# Designing a minibinder against FliE

An arginine stands out on the helical surface studied here, a long, charged side chain in a site rich in leucine, methionine and valine. It belongs to the target, the flagellar hook-basal body complex protein FliE of Photorhabdus laumondii subsp. laumondii.

Target sequence: MSIQAIESVLQLMQAQALQAASIAKPLPLQSGFASQLMAAVGKINQTRLNATKRAQDFTLGVPGVELNDVMVEMQKSSIALQIGVQAKNKLTASYQEIMNMQV

Starting binder, with 64 residues and two helices: MKEFYKKELEKTEELIAEVKAIMEDMRENMDEDSEAFIEIDRIFSALLDVLEESREDFKKLINQ

All structures and binding outcomes described here were computed by a predictive model, not measured. In each round, a script made substitutions in the template, meaning the best design so far. Substituted positions always belong to the binder, and the residues they touch belong to FliE.

## Round 1

The substitutions were phenylalanine 4 to isoleucine, methionine 26 to histidine, methionine 30 to isoleucine and glutamate 53 to aspartate. Phe4 had rested on Met71 and Met74, Met26 had grazed Thr92, Met30 had touched Tyr95, and Glu53 had paired with Arg48.

The predicted call was roughly flat binding, so the template stayed. Ile4 lost Met71 and the shorter Asp53 lost the salt bridge, but His26 reached Lys88 and binder Tyr5 gained hydrogen bonds. These changes may have cancelled out.

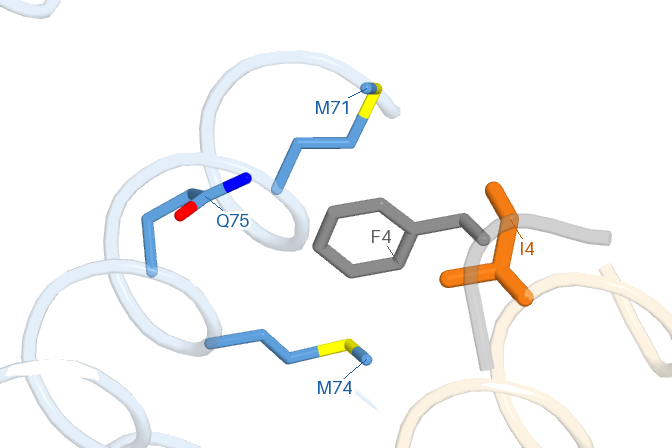
Phenylalanine 4 to isoleucine near FliE Met71 and Met74, with the old side chain gray, the new one orange and target residues blue. Only one of the repeated predictions is pictured each time, with dashes for its possible hydrogen bonds; the discussion ignores those that don't recur across predictions.

## Round 2

This round changed methionine 30 to isoleucine, glutamate 35 to lysine, aspartate 57 to glutamate and leucine 61 to isoleucine. Met30 had touched Tyr95, Asp57 had held Arg48 and Thr52, and Leu61 had met Ala55. Glu35 had no steady partner.

Following these substitutions, FliE was predicted to be bound worse than by the template. No reliable arrangement of the complex emerged, leaving the cause open.

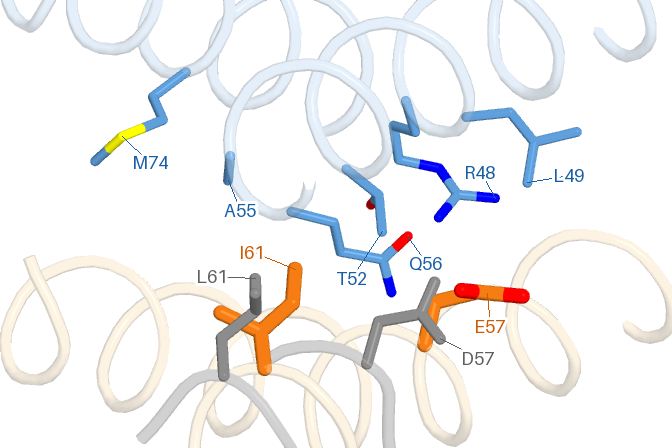
Leucine 61 to isoleucine and aspartate 57 to glutamate near FliE Arg48, Thr52 and Ala55.

## Round 3

Next came glutamate 8 to glutamine, isoleucine 22 to threonine and isoleucine 40 to leucine. Ile22, in the first helix, had leaned on Lys88. Glu8 had brushed Met74 and Ser78, and Ile40 had brushed Leu91.

Our calculations indicated that the set favored complex formation, and it became the template. Thr22 hydrogen-bonded to Lys88 and lay against Thr92, while Gln8 and Leu40 stayed peripheral. A hydroxyl plausibly suited the lysine's polar tip, although it was not tested alone.

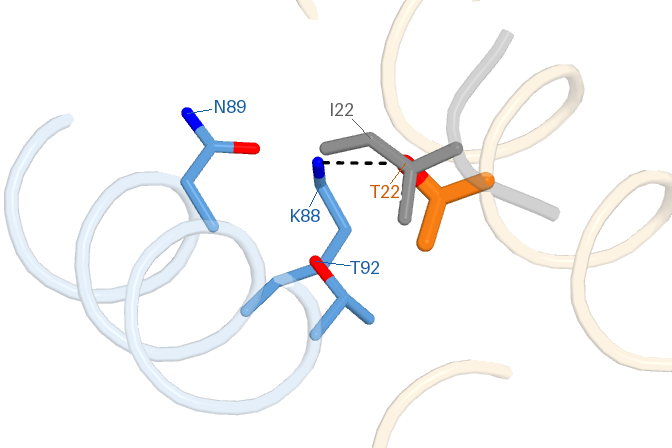
Isoleucine 22 to threonine near FliE Lys88, Asn89 and Thr92.

## Round 4

The binder was changed by glutamate 35 to lysine and aspartate 57 to glutamate, both in the second helix. Glu35 had lacked a steady partner, whereas Asp57 had engaged Arg48 and Thr52.

What followed for predicted binding was impairment. Glu57 kept both partners and Lys35 reached FliE Glu7, but binder Glu18 lost its hydrogen bond to Asn89. The contacts did not clearly explain the decline.

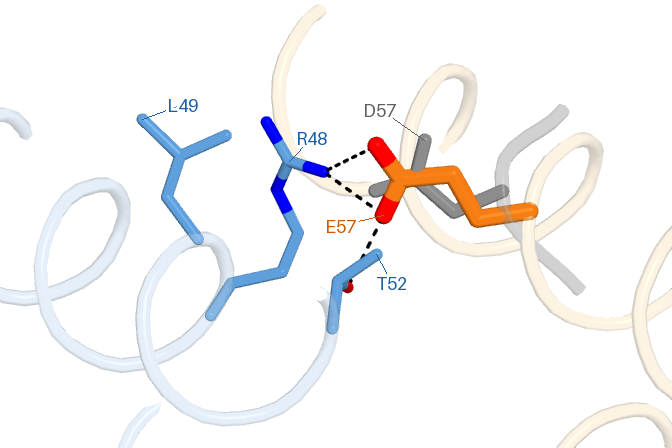
Aspartate 57 to glutamate near FliE Arg48 and Thr52.

## Round 5

Two neighbors changed, glutamate 53 to lysine and serine 54 to methionine. Glu53 had formed a salt bridge with Arg48, and Ser54 had lain against the same arginine.

The pair can be thought of as a large upgrade to predicted binding, and it entered the template. Met54 reached Ile44, Arg48 and Leu81, while Lys53 lay along Arg48 despite their like charges. The binder shifted, bringing its Lys11 onto Leu81 and its Leu15 onto Gly84. Added nonpolar contact may have outweighed the lost salt bridge, but neither substitution was isolated.

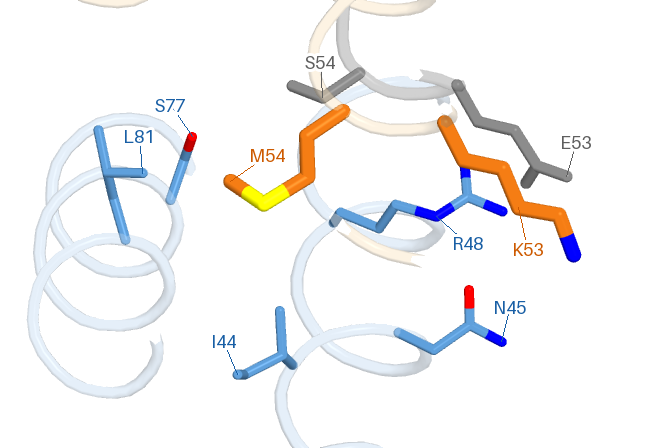
Serine 54 to methionine and glutamate 53 to lysine near FliE Ile44, Arg48 and Leu81.

## Round 6

This variant combined valine 19 to isoleucine, phenylalanine 44 to leucine and phenylalanine 58 to leucine. Val19 had touched Lys88, Phe44 had rested on Leu91, and Phe58 had skimmed Ser77.

Under this variant, the modelled interaction was strongly disfavored. The binder shifted, with Ile19 adding Val85 and Leu58 meeting Met74, but Leu44 scarcely reached Leu91. Leucine was probably too small to replace the ring.

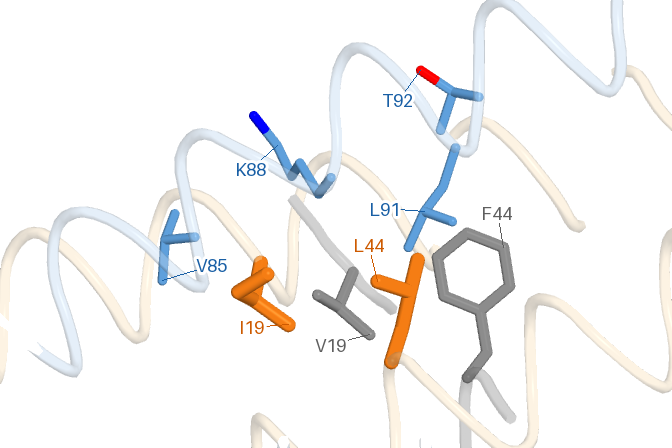
Valine 19 to isoleucine and phenylalanine 44 to leucine near FliE Val85, Lys88 and Leu91.

## Round 7

The substitutions were asparagine 29 to tyrosine, glutamate 39 to isoleucine and isoleucine 43 to phenylalanine. Asn29 and Glu39 had made only glancing contacts, while Ile43 had nestled among Phe33, Ala34, Leu37, Met38 and Leu91.

The predicted call was binding sharply down. Tyr29 bonded to Tyr95 and Ile39 met Ala34, but Phe43 touched only Leu37 and Val41, and the binder moved. The rigid ring probably fitted this hydrophobic pocket poorly.

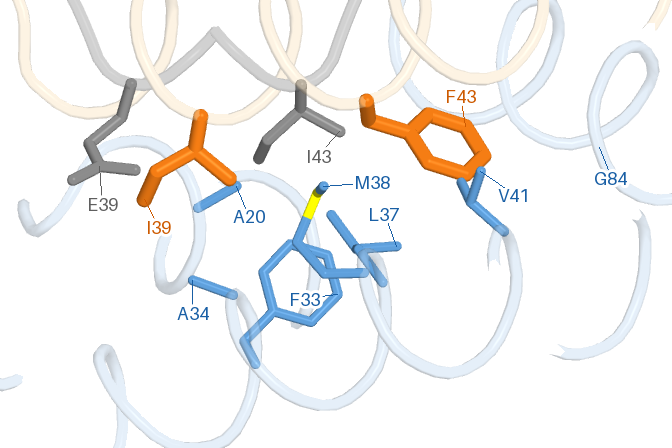
Isoleucine 43 to phenylalanine and glutamate 39 to isoleucine near FliE Ala34, Leu37 and Val41.

## Round 8

This round changed methionine 1 to tyrosine, valine 19 to glutamine and glutamate 35 to valine. The old residues had touched Met74, Lys88 and Leu29, respectively.

Following these substitutions, FliE was expected to be bound far worse. Tyr1 found Phe58 and Leu67, Gln19 hydrogen-bonded to Lys88 and Asn89, and Val35 had no lasting contact. The binder shifted and its Leu15 left Gly84 and Val85, perhaps costing more than the new bonds repaid.

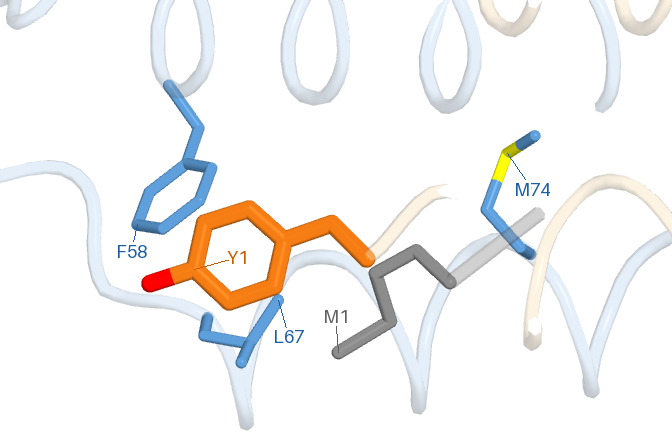
Methionine 1 to tyrosine near FliE Phe58, Leu67 and Met74.

## Round 9

Next came methionine 26 to isoleucine and isoleucine 43 to methionine. Met26 had lain on Tyr95, and Ile43 had filled the pocket around Leu37.

Our calculations indicated that the pair disfavored complex formation. Ile26 kept Tyr95, and Met43 kept the pocket contacts and added Pro28. The contacts offered little explanation, though ordering a flexible methionine may have carried a cost.

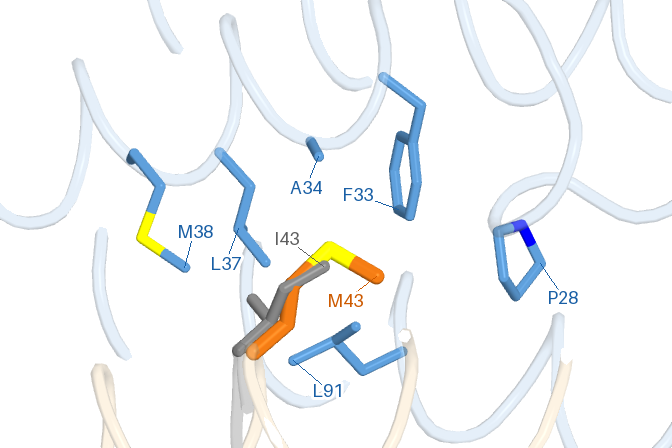
Isoleucine 43 to methionine near FliE Pro28, Phe33, Leu37 and Leu91.

## Round 10

The binder was changed by glutamine 8 to aspartate, aspartate 25 to proline and leucine 40 to isoleucine. Gln8 had skimmed the surface around Ser78, Asp25 had hydrogen-bonded to Tyr95, and Leu40 had touched Pro28 and Tyr95.

The predicted consequence was impaired binding. Asp8 bonded to Ser78, but Pro25 lost the bonds to Tyr95 and Ile40 traded that ring for Ser94 and Ile98. A looser hold on Tyr95 was a likely cause, and proline may also have strained the helix.

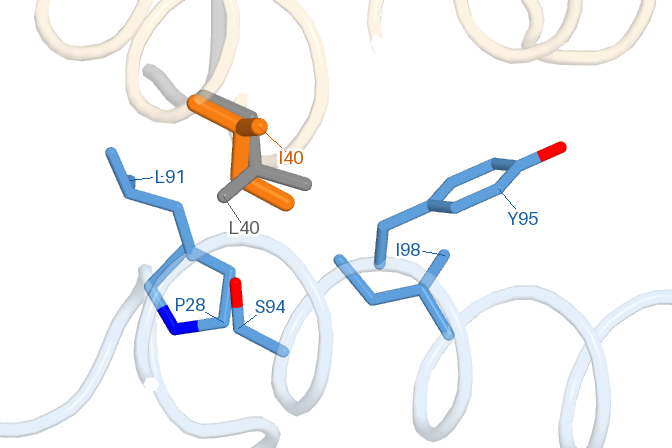
Leucine 40 to isoleucine near FliE Pro28, Ser94, Tyr95 and Ile98.

## Round 11

This set comprised phenylalanine 4 to glutamine, isoleucine 43 to valine, lysine 53 to glutamate and aspartate 57 to glutamate. Phe4 had touched Met74, Ile43 had occupied its pocket, and Lys53 and Asp57 had both contacted Arg48.

The set amounted to a large downgrade in predicted binding, and the binder could not be placed with confidence. Lost hydrophobic bulk at positions 4 and 43 was one possible cause.

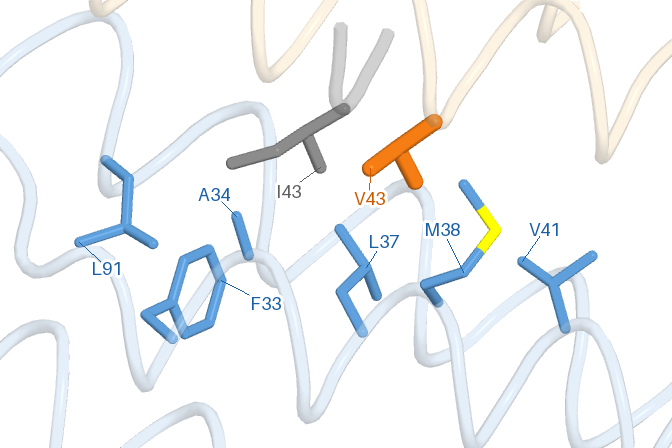
Isoleucine 43 to valine near FliE Phe33, Leu37, Met38 and Leu91.

## Round 12

The substitutions were phenylalanine 4 to methionine and lysine 11 to glutamate. Phe4 had rested on Met74, and Lys11 on Leu81.

Under this variant, the computed interaction was essentially unaffected, and the template stayed. Met4 kept Met74, suggesting that a nonpolar chain could replace the ring. Glu11 mostly withdrew from Leu81, but binder Gln8 moved onto it, perhaps compensating.

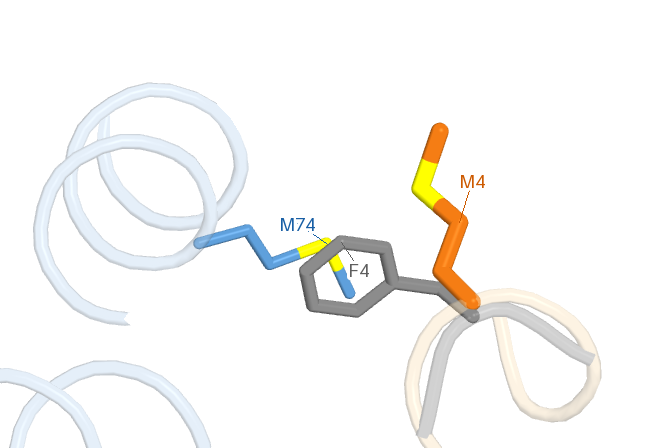
Phenylalanine 4 to methionine beside FliE Met74.

## Round 13

This round paired valine 19 to isoleucine with phenylalanine 58 to leucine. Val19 had contacted Lys88, and Phe58 had grazed Ser77.

The predicted call was about flat, leaving the template unchanged. Ile19 kept Lys88, and Leu58 had no steady partner. Round 6 differed only by also carrying Leu44, which tied its large decline to the loss of binder Phe44, at least in this background.

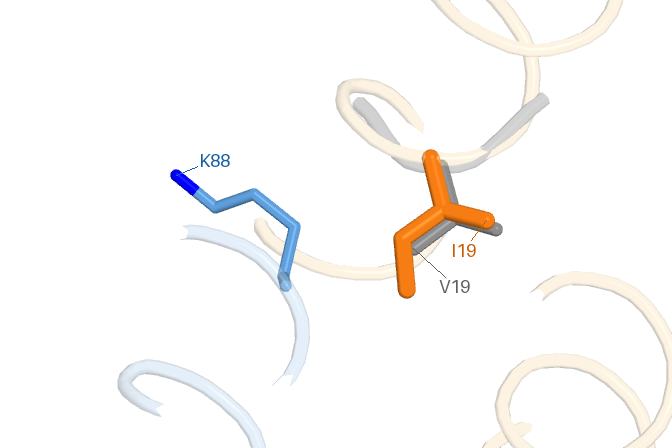
Valine 19 to isoleucine beside FliE Lys88.

## Round 14

The changes were leucine 15 to tyrosine, methionine 30 to phenylalanine, valine 50 to leucine and lysine 53 to glutamate. Leu15 had covered Gly84, Val85 and Lys88, and Met30 had touched Tyr95, Ile98 and Met99. Val50 had met Val41, Ile44 and Asn45, with Lys53 alongside Arg48.

Following these substitutions, FliE was predicted to be bound far worse, and no dependable complex formed. The larger side chains may have crowded the interface, but the charge reversal could also have mattered.

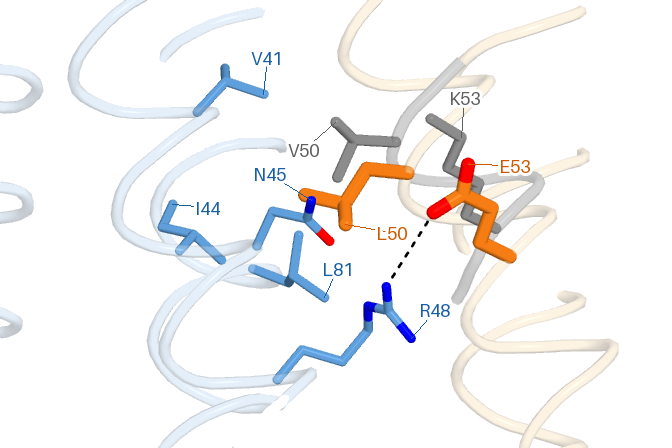
Valine 50 to leucine and lysine 53 to glutamate near FliE Val41, Ile44 and Arg48.

## Round 15

Next came valine 50 to phenylalanine, lysine 60 to leucine and glutamine 64 to threonine. Val50 had sat against Val41, Ile44 and Asn45, Lys60 had brushed Gln56, and Gln64 had hydrogen-bonded to Thr59.

Our calculations indicated that the set strongly disfavored complex formation. Leu60 and Thr64 engaged Gln56, but Phe50 lost Asn45 and binder Ile43 lost Ala34 and Leu37. The bulky ring may have levered the second helix away from the pocket.

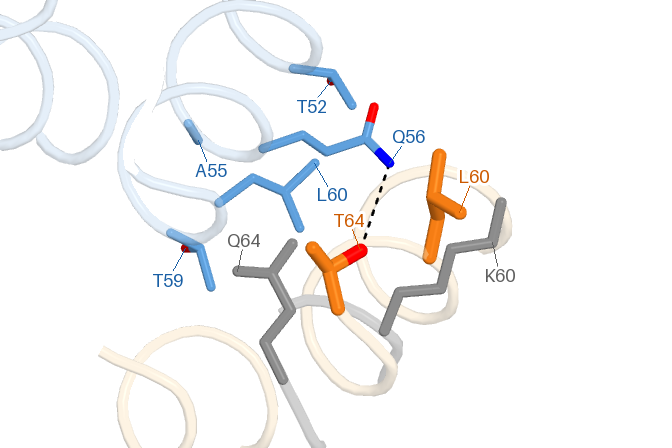
Glutamine 64 to threonine and lysine 60 to leucine near FliE Gln56 and Thr59.

## Round 16

The binder was changed by lysine 11 to phenylalanine and lysine 53 to glutamate. These lysines had lain on Leu81 and Arg48, respectively.

What followed for predicted binding was severe impairment, with no trustworthy placement to inspect. Glu53 had paired with Arg48 in the starting design, so any harm from it presumably depended on later changes such as Met54. Phe11 could equally have been responsible.

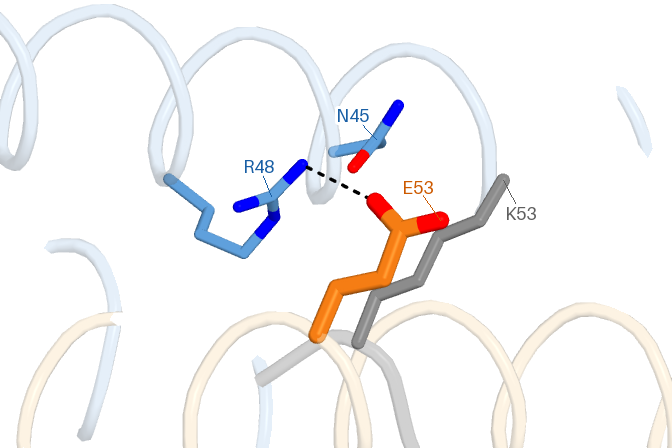
Lysine 53 to glutamate near FliE Asn45 and Arg48.

## Round 17

This variant carried phenylalanine 4 to leucine, lysine 11 to glutamate and alanine 36 to glycine. Phe4 had touched Met74, Lys11 had touched Leu81, and Ala36 had skimmed Pro28, Leu29 and Ile98.

The set can be regarded as a downgrade to predicted binding. Leu4 reached Met71 and Met74, but binder Ile43 lost Phe33. Since Glu11 was tolerated in round 12, suspicion fell on Leu4 or on Gly36, which may have loosened the second helix.

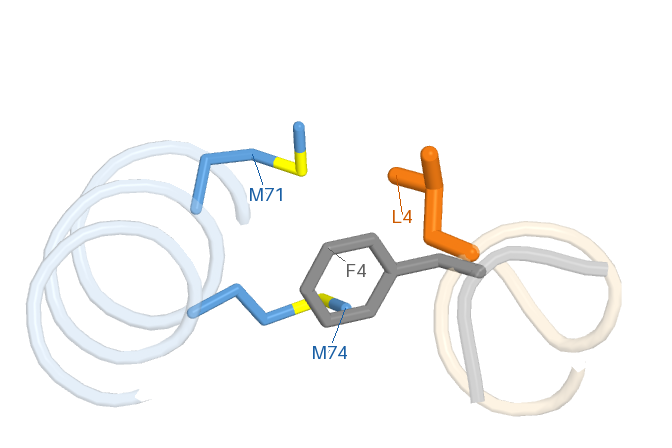
Phenylalanine 4 to leucine near FliE Met71 and Met74.

## Round 18

The substitutions were phenylalanine 4 to methionine, valine 19 to isoleucine, aspartate 41 to asparagine and phenylalanine 58 to leucine. Phe4 had met Met74, Val19 had met Lys88, and Phe58 had grazed Ser77. Asp41 had no regular partner.

Under this variant, the modelled interaction was slightly favored, and it became the template. Met4 spanned Met71 and Met74 and Ile19 kept Lys88, while Asn41 and Leu58 made little or no contact. All but Asn41 had appeared in neutral rounds, so the small gain may have come from it or from the combination.

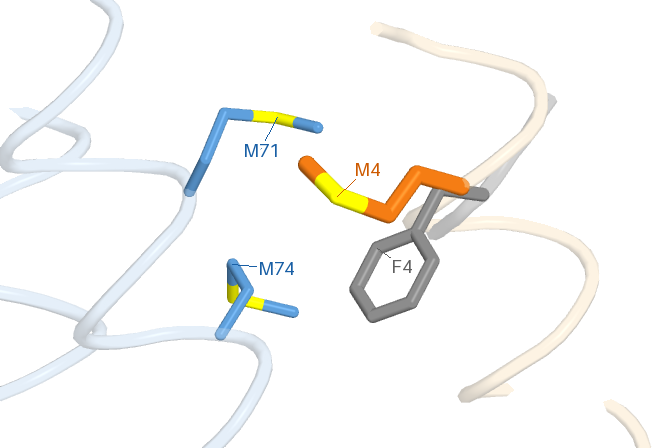
Phenylalanine 4 to methionine near FliE Met71 and Met74.

## Round 19

This round changed isoleucine 43 to glycine, phenylalanine 44 to tyrosine and aspartate 57 to glutamate. Ile43 had filled its pocket, Phe44 had rested on Leu91, and Asp57 had held Arg48 and Thr52.

The predicted call was binding steeply down, with no credible docked structure. Glycine probably left the pocket empty, and the tyrosine hydroxyl may have been ill suited to nonpolar surroundings.

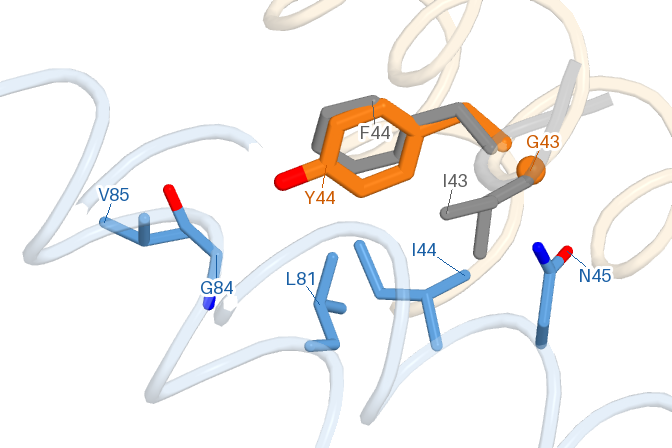
Isoleucine 43 to glycine and phenylalanine 44 to tyrosine, with the old binder laid onto the new pose, near FliE Ile44, Leu81 and Val85.

## What FliE wants from a binder

The best design came from round 18 and was predicted to bind far better than the start, with a confidently modelled interface. It carried Gln8, Thr22 and Leu40 from round 3, Lys53 and Met54 from round 5, and Met4, Ile19, Asn41 and Leu58 from round 18.

Final sequence: MKEMYKKQLEKTEELIAEIKATMEDMRENMDEDSEAFIELNRIFSALLDVLEKMREDLKKLINQ

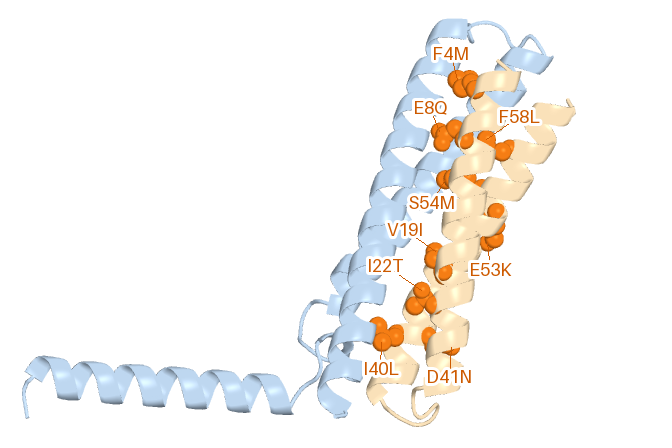
The final complex, with FliE pale blue, the binder pale orange and the side chains that differ from the start as orange spheres.

The predictions favored a closely fitted hydrophobic face. The best-supported binder residues were Ile43, in the pocket around FliE Leu37, and Phe44, against Leu91. Leu15 over Gly84 and Val50 beside Val41 appeared to suit modest aliphatic side chains, while position 4 accepted phenylalanine or methionine against Met74.

Around that face, the favored designs surrounded FliE Tyr95 with binder Asp25, Met26, Met30 and Leu40. They met FliE Arg48 with a salt bridge from Asp57 and the long chains of Lys53 and Met54, the pair behind the largest predicted gain.

The predictions argued against replacing binder Ile43 or Phe44, enlarging positions 15 or 50, putting proline or glycine into the helices, lengthening Asp57 to glutamate, and restoring Glu53 beside Met54. Most of these warnings came from combined substitutions, so they remain inferences about individual positions.